# Antibody substitutions against a Parapedobacter glutaredoxin domain-containing protein

The surface covered by this antibody Fv is mostly helical, mixing charged side chains with nonpolar ones and extending into neighbouring loops. It belongs to a glutaredoxin domain-containing protein from Parapedobacter. No experiments stand behind the structures or binding outcomes here; all are predictions.

Target sequence: MTRIIKFEKNDCAPCNQVSEFLDRRGISYEKVNPFDKPELAIQYKVRTVPTVIVLNQDQETQRIIGFKPEELSALTM

Starting Fv: VH: QVQLQESGPGLVKPSQTLSLTCSFSGFSVGSDSFAGGWIRQPSGKGLEWLAHIQGRGPAFYNPSLKSRLTISKDTSKNQVSLKITSVTAADTAVYFCAHLARGDSYFDYWGQGTLVTVSS VL: DIQMTQSTSSLSASVGDRVTITCRASQSISKFLNWYQQKPGKAVKLLIYYASSLQSGVPSRFSGSGSGTDYTLTISSLQQEDFATYFCQQDLRIPLTFGQGTKLEIK

Folding the sequences together gives this model.
């Protein structure tokens, strides 16, 4: 089972660019704000936003830091 | 096997609402893999993207027109529709419907277009 | 908004010629660039997506290249049926935007 988690915050232009890009391409993901759920940011060692984490069978297989459209476009279900 | 067919009013008076419908064959409008939308072309001018909607997901609008646009889908009729409120002569154009495949934002199939004239 | 510019509005060529049509984006679009063919009274046809990927059913004489802001469509040996208007389009972000078009006329 593949899960995609996007770490984001308010007033973050590159976070909005990632969301717009993924939404238009029909890629599903969970939004996590590190200030609302700091335990998840610690668990996945997320230090900057936006950060996209891909989990397969609960194991991290990919990490995309920042707005990187070529890497983001490769995310498929 | 794939066919997109626009249907529209031909002539619309200024200030009225323009309603367009696109019938899809070869795609299910309600499926996860579907997206459909509208592009227009004023006479002798370039192409302008208006909006598109996902079969299971949100709609996306051209920000310059967003307050006047509504895109919707009817899964039972396998149709996508566009409404443009408060039309003016600037809305006179050929209107195309088009398909976008899952994971893509390019228009892989288009209808033949329907002319809408806003006059008098 | 990302503006797409096709600096040549009209181009004349003979059957058999190699033709190149250019497209420039106002900012880098990371190969999120598509090419379309429009003939009067016909449905618009997708030719190339993601800068260089050939759409199914499109003849192999069509090819695309480019990166960053500069992109090209090439027809390696022009055929009679290729007279049309060609548009580029970016799909990196909304609004999705098109170039103004290049009309290809056969001499």
């Amino acid at each position: 089972m593949t899960r995609i988690i996007k770490f984001e915050k308010n007033d973050c232009a590159p976070c909005n660019q990632v969301s717009e890009f993924l939404d238009r391409r029909g890629i599903s993901y969970e939004k996590v704000n590190p200030f609302d759920k700091p335990e998840l940011a610690i668990q996945y060692k997320v230090r900057t936003v936006p950060t996209v984490i891909v989990l397969n069978q609960d194991q991290e297989t990919q990490r995309i830091i920042g707005f990187k459209p070529e890497e983001l476009s490769a995310l498929t279900m | 096997q794939v066919q997109l067919q626009e249907s529209g009013p031909g002539l619309v008076k200024p200030s009225q609402t323009l309603s367009l419908t696109c019938s899809f064959s070869g795609f299910s409008v309600g499926s996860d893999s579907f997206a459909g939308g509208w592009i227009r072309q004023p006479s002798g001018k370039g192409l302008e993207w208006l909006a598109h909607i996902q079969g299971r997901g949100p709609a996306f609008y051209n920000p310059s027109l967003k307050s006047r646009l509504t895109i919707s889908k009817d899964t039972s009729k396998n149709q996508v529709s566009l409404k443009i409120t408060s039309v003016t002569a600037a809305d006179t154009a050929v209107y195309f419907c088009a398909h976008l495949a899952r994971g893509d934002s390019y228009f892989d199939y288009w209808g033949q277009g329907t002319l809408v004239t806003v006059s008098s | 908004d990302i503006q797409m510019t096709q600096s040549t509005s009209s181009l004349s060529a003979s059957v058999g010629d190699r033709v190149t049509i250019t497209c420039r984006a106002s900012q880098s679009i990371s190969k999120f660039l598509n090419w379309y063919q429009q003939k009067p009274g016909k449905a618009v046809k997708l030719l190339i997506y993601y800068a260089s990927s050939l759409q199914s059913g499109v003849p192999s004489r069509f090819s695309g290249s480019g990166s960053g802001t500069d992109y090209t469509l090439t027809i390696s040996s022009l055929q009679q049926e290729d007279f049309a208007t060609y548009f580029c389009q970016q799909d990196l972000r909304i609004p999705l935007t098109f170039g103004q078009g290049t009309k290809l006329e056969i001499k």

H: and L: mark the binder's heavy and light chains, and target residues have no prefix. Numbering is sequential along each chain.

At the start, H:Q54 and H:F60 meet D23 and R24, H:S105 hydrogen-bonds to R24, and L:D91 forms a salt bridge with R25. L:F32 and L:L92 rest against F21 and P69. Each mutant is built on and compared with the running best, initially this Fv.

## H:D104Q

Q: Were the binder to carry H:D104Q, how would it fare?

A: Likely better, and it becomes the running best. Both side chains only graze R24 from CDR-H3, and H:Q54 loses its hydrogen bond to the R24 backbone, so the contacts do not explain the gain. Removing a negative charge may help.

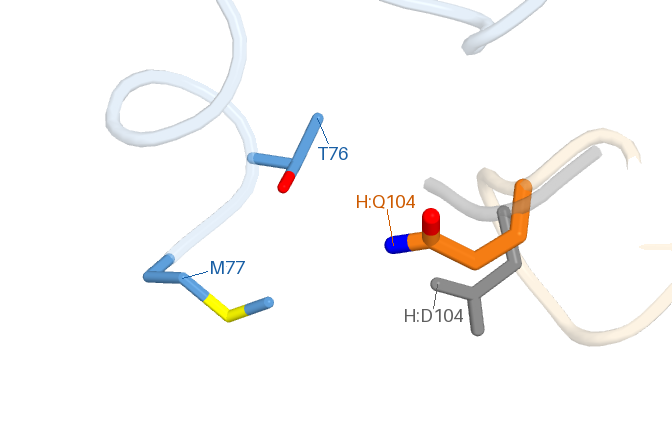
H:D104Q near T76 and M77, with the old side chain gray, the new one orange and target residues blue. Each close-up shows one of several predicted models, with close polar atoms joined by dashes; the discussion ignores those that don't recur across predictions.

## H:Q54D

Q: Does H:Q54D make the binder stickier?

A: No, it is predicted to be far less sticky, so H:Q54 stays. This CDR-H2 glutamine hydrogen-bonds to the D23 backbone and lies against R24, whereas the mutant cannot be placed reliably. Aspartate is shorter, lacks the amide donor and may be repelled by D23.

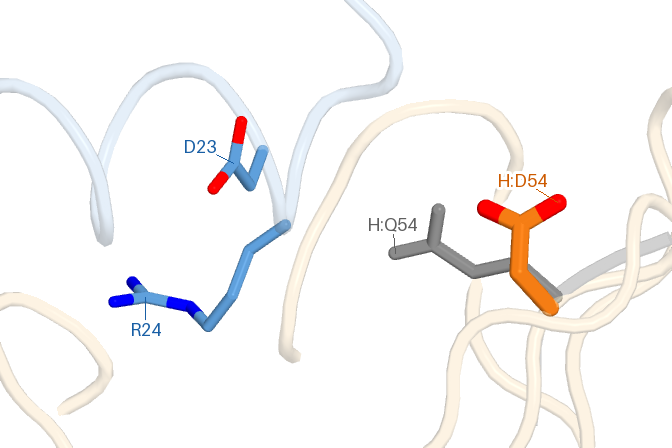
H:Q54D with target residues D23 and R24.

## L:F32Y

Q: Is L:F32Y an improvement over the running best?

A: No, it is a predicted step backward and is dropped. In CDR-L1, phenylalanine covers F21, P69 and S73. Tyrosine keeps F21 but trades the others for R25, suggesting that its hydroxyl shifts the ring out of a snug fit.

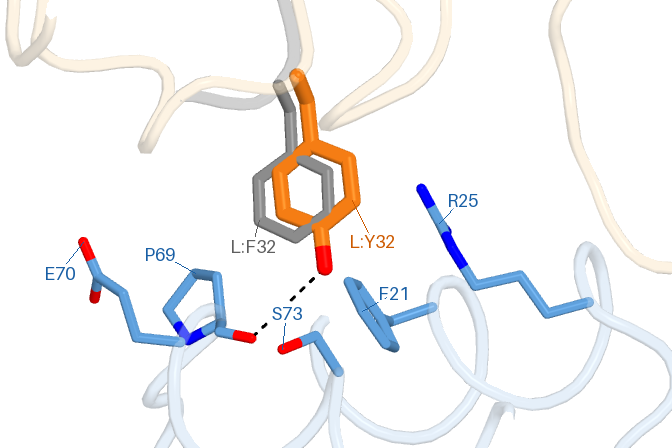
L:F32Y among F21, R25, P69, E70 and S73.

## H:S105R and L:D91R

Q: Does the mutant with H:S105R and L:D91R retain, exceed or fall short of the running best's binding?

A: It is predicted to fall far short, and neither substitution is kept. Beforehand, H:S105 hydrogen-bonds to R24, while L:D91 in CDR-L3 bonds through its backbone to R24 and R25 and pairs with R25's charge. The mutant has no dependable pose. Arginines facing arginines plausibly repel, though the blame cannot be apportioned.

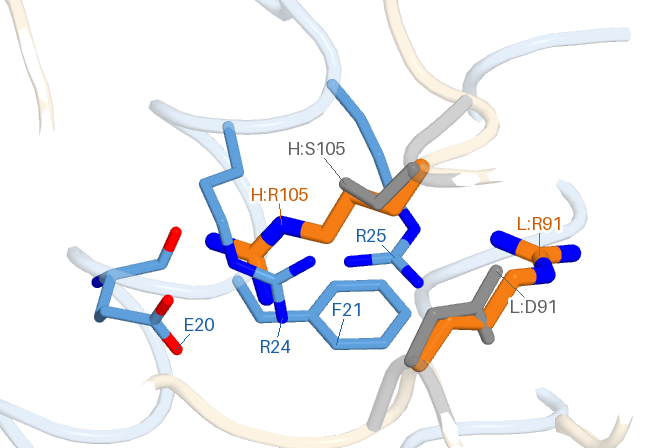
H:S105R and L:D91R laid onto the earlier design's pose, with E20, F21, R24 and R25.

## H:S105N

Q: How would the binder fare with H:S105N?

A: Likely worse, so serine remains. Asparagine preserves this CDR-H3 position's hydrogen bond to R24, adds one to its backbone and presses against it. These richer contacts do not explain the loss, but the larger side chain may crowd the site.

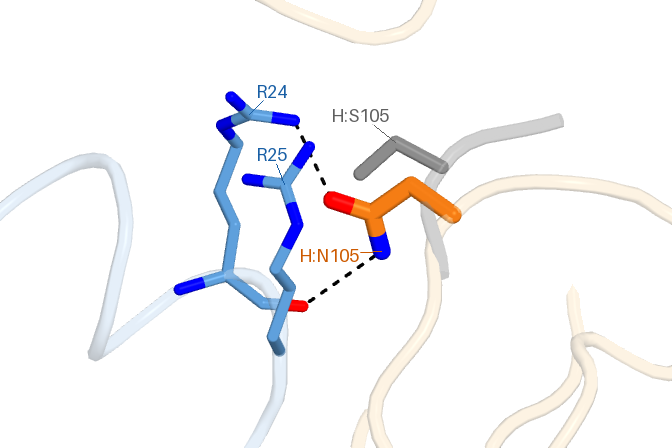
H:S105N beside R24 and R25.

## L:S30Y and L:F32E

Q: Do L:S30Y and L:F32E together make the binder stickier?

A: No, it is modelled as less sticky, and the pair is set aside. In CDR-L1, L:Y30 extends serine's contact with E70 to P69. L:E32 still meets F21, forms a salt bridge with R25 and hydrogen-bonds to S73, but loses P69. Polar bonds may not repay the loss of the phenyl ring, although neither substitution is tested alone.

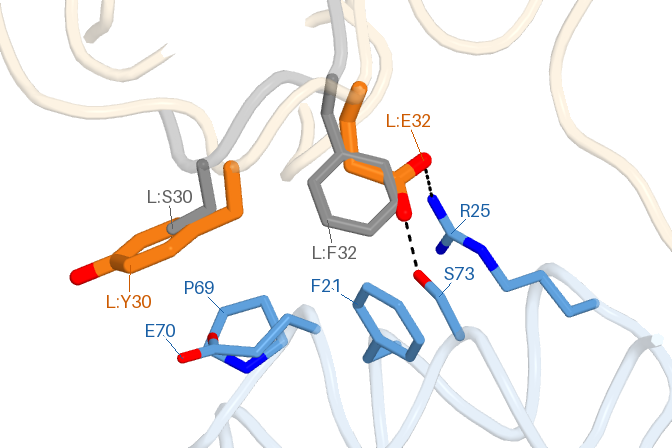
L:S30Y and L:F32E with F21, R25, P69, E70 and S73.

## L:F32P

Q: Does L:F32P improve on the running best?

A: No, it is a large predicted step backward, and L:F32 stays. Packing against F21, P69 and S73 gives way to faint contact with R25 and S73, although L:Y50 now leans on S73. Proline probably leaves the patch uncovered and may distort the loop.

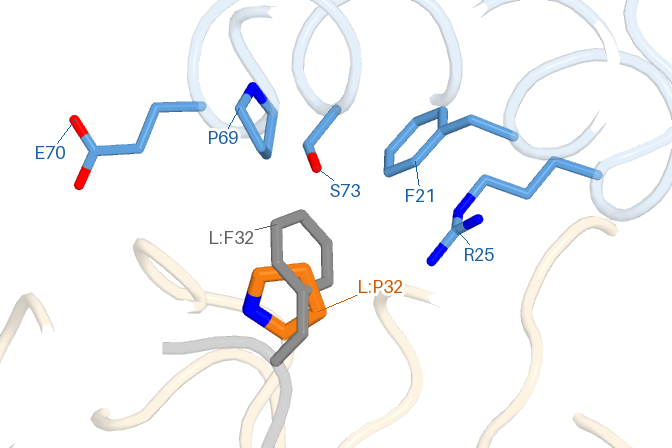
L:F32P among F21, R25, P69, E70 and S73.

## H:S105G

Q: Does H:S105G retain, exceed or fall short of the running best's binding?

A: It retains it in the prediction, leaving the running best unchanged. Glycine gives up serine's hydrogen bond and only brushes R24. Taken with the asparagine result, this suggests that small size matters more here than hydrogen bonding.

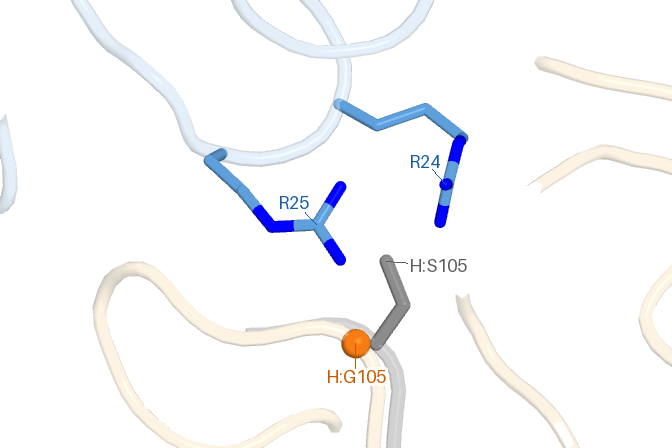
H:S105G beside R24 and R25.

## H:Q104S

Q: Were the binder to carry H:Q104S, how would it compare?

A: Likely on par, and H:Q104 is kept. Glutamine skims R24, serine skims R24 and R25, and L:F32 picks up contact with E70. A tie between these neutral residues fits the idea that the original aspartate's charge is a liability.

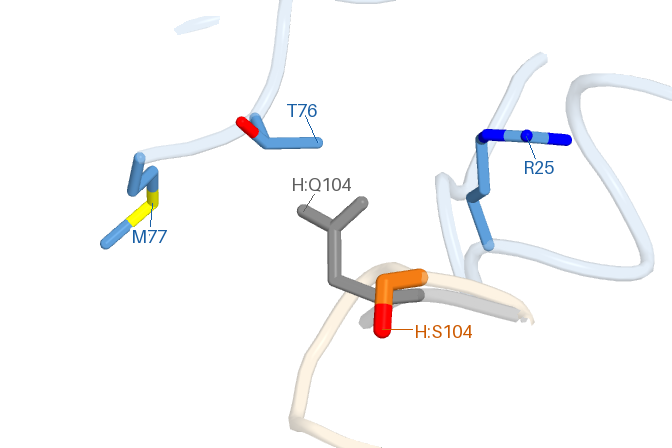
H:Q104S with R25, T76 and M77.

## H:F60E

Q: Is the binder stickier with H:F60E?

A: No, it is expected to be far less sticky, so H:F60 remains. The CDR-H2 ring lies across D23 and R24, while the glutamate mutant finds no convincing placement. Losing a broad packing surface and putting an acid near D23 could both contribute.

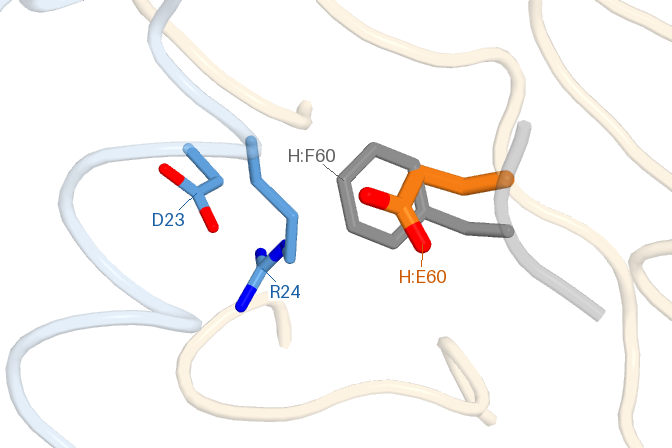
H:F60E beside D23 and R24.

## L:S30R

Q: Is L:S30R an improvement over the running best?

A: No, it is a computed step backward and is not kept. Serine touches E70; arginine touches P69 too and forms a salt bridge with E70. The contacts alone do not account for this, though ordering a flexible side chain and stripping its water can cost more than a salt bridge returns.

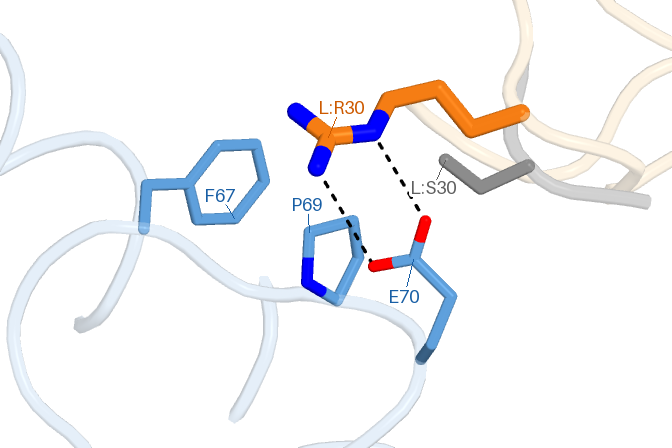
L:S30R with F67, P69 and E70.

## L:R93H

Q: Does L:R93H match, exceed or fall short of the running best?

A: Its predicted binding is about the same, so it is not adopted. The CDR-L3 arginine makes only glancing contact with Q17, E20 and R24. Histidine settles against F67, and H:Q104 gains a hydrogen bond to T76, without evident net benefit.

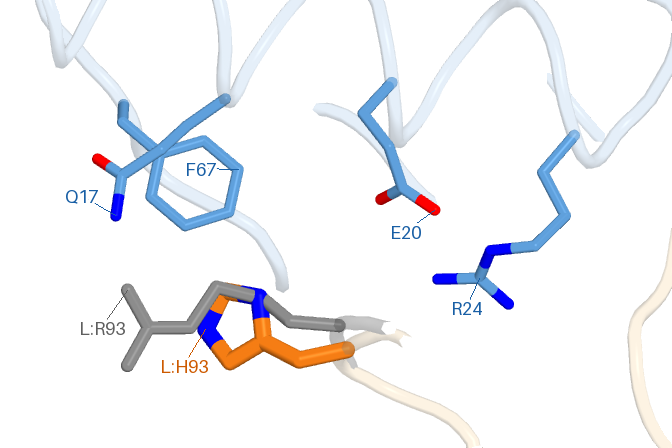
L:R93H with Q17, E20, R24 and F67.

## H:P58R

Q: How would a binder carrying H:P58R fare?

A: Likely better, and it becomes the running best. Proline at this CDR-H2 position has no lasting contact with the target. Arginine reaches D23, lying against it and forming a salt bridge, while H:Q54 regains its bond to the R24 backbone. Length and complementary charge probably supply the gain.

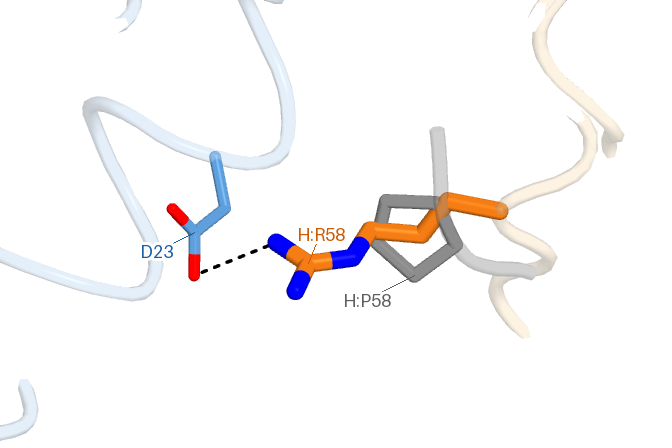
H:P58R beside D23.

## H:F60K

Q: Does H:F60K make the binder stickier?

A: No, it is predicted to be far less sticky and is discarded. The ring that covers D23 and R24 is gone, and no reliable pose emerges. Since both charges fare badly here, the missing aromatic surface is the likelier common cause.

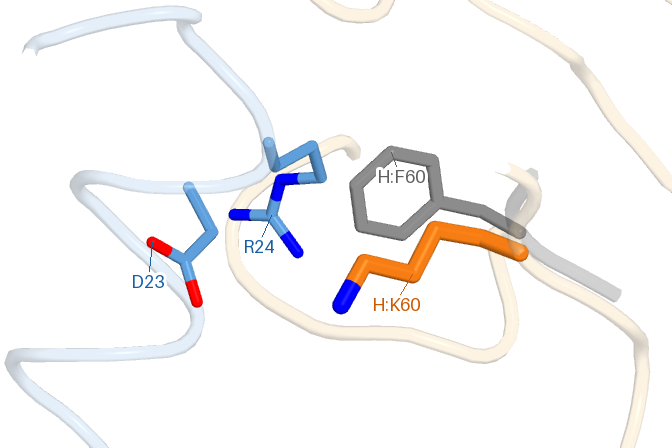
H:F60K beside D23 and R24.

## L:R93Y

Q: Does L:R93Y improve on the running best?

A: Yes, it is a large predicted improvement and is carried forward. Tyrosine replaces arginine's marginal contacts with Q17, E20 and R24 by resting on F67. Elsewhere, H:Q104 gains a hydrogen bond to the T76 backbone, L:Y50 gains one to S73, and L:S30 meets P69. Histidine also reaches F67 without benefit, so tyrosine's larger ring or the accompanying adjustments may make the difference.

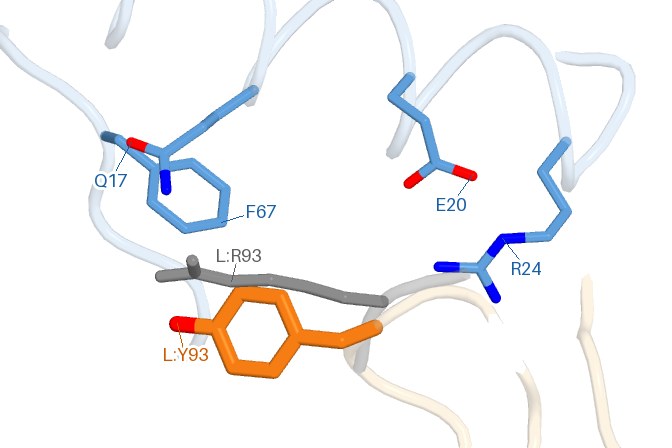
L:R93Y with Q17, E20, R24 and F67.

## L:D91Y

Q: Does L:D91Y retain, exceed or fall short of the running best's binding?

A: It is computed to fall far short, so L:D91 stays. Aspartate offers a salt bridge to R25 and bonds from its own backbone to R24 and R25; the mutant's placement is uncertain. Tyrosine removes the countercharge and adds bulk, probably disrupting this network, as arginine may in the earlier pair.

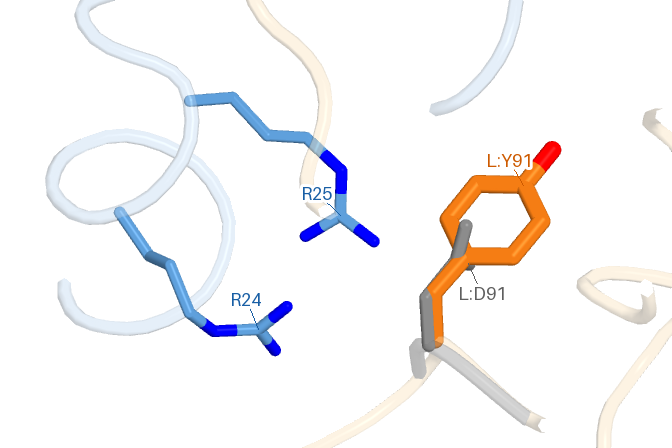
L:D91Y laid onto the earlier design's pose, with R24 and R25.

## H:Q104Y

Q: Were the binder to carry H:Q104Y, how would it fare?

A: Likely far worse, and glutamine remains. By now H:Q104 nestles against T76 and hydrogen-bonds to both its side chain and backbone. Tyrosine keeps only the side-chain bond. Because serine is tolerated in an earlier background, the ring's bulk may matter more than the lost contacts.

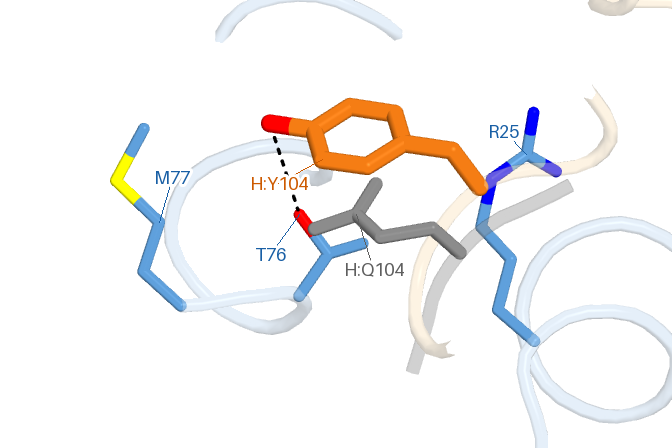
H:Q104Y with R25, T76 and M77.

## L:S30Y and L:I94S

Q: Do L:S30Y and L:I94S together make the binder stickier?

A: Yes, it is predicted to be stickier, and both are kept. L:Y30 contacts P69 and E70, as serine does by this stage. In CDR-L3, L:S94 scarcely reaches E20 and R24, where isoleucine sits closely. Meanwhile H:H52 gains a hydrogen bond to the R24 backbone, and L:L96 comes against R24. The interface may settle differently around that arginine, but neither substitution can take sole credit.

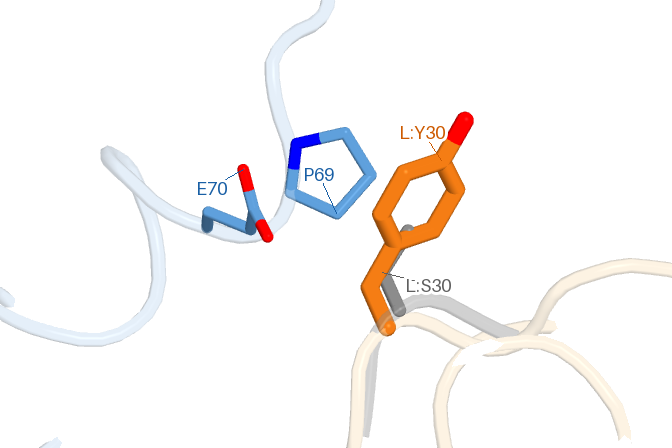
L:S30Y beside P69 and E70.

## The resulting design

The overall best carries H:P58R, H:D104Q, L:S30Y, L:R93Y and L:I94S. It is predicted to bind far better than the start, with a confidently modelled interface.

Final Fv: VH: QVQLQESGPGLVKPSQTLSLTCSFSGFSVGSDSFAGGWIRQPSGKGLEWLAHIQGRGRAFYNPSLKSRLTISKDTSKNQVSLKITSVTAADTAVYFCAHLARGQSYFDYWGQGTLVTVSS VL: DIQMTQSTSSLSASVGDRVTITCRASQSIYKFLNWYQQKPGKAVKLLIYYASSLQSGVPSRFSGSGSGTDYTLTISSLQQEDFATYFCQQDLYSPLTFGQGTKLEIK

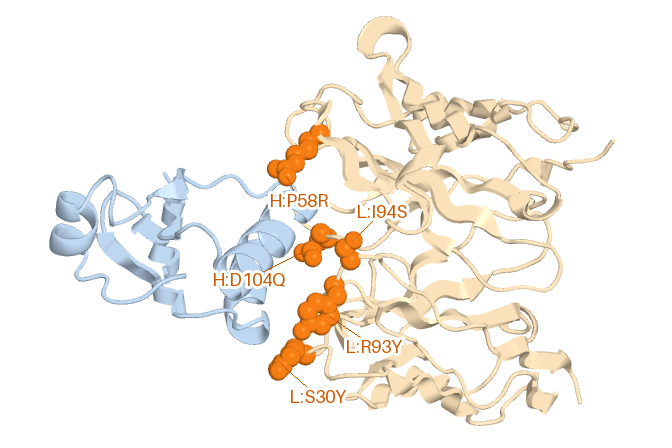
The whole final complex, with the target pale blue, the binder pale orange and side chains that differ from the start as orange spheres.

## What this target wants from a binder

Around D23, R24 and R25, the predictions favor complementary charge and close packing: arginine at H:58 for D23, aspartate at L:91 for R25, glutamine at H:54 for the target's backbone, and phenylalanine at H:60. H:H52, L:L92 and L:L96 help surround R24, while H:105 does best with a small residue, serine or glycine.

Across F21, F67, P69 and S73, they favor particular aromatic rings, phenylalanine at L:32 and tyrosine at L:93, with L:Y50 alongside. Near T76, H:104 suits a neutral polar side chain of modest size. Tyrosine at L:30 and serine at L:94 are supported only as a pair.

The predictions argue against aspartate at H:54 or H:104, either charge at H:60, tyrosine at L:91 or H:104, enlarging H:105, replacing L:F32, and arginine at L:30. An added hydrogen bond or salt bridge is not enough by itself to improve predicted binding.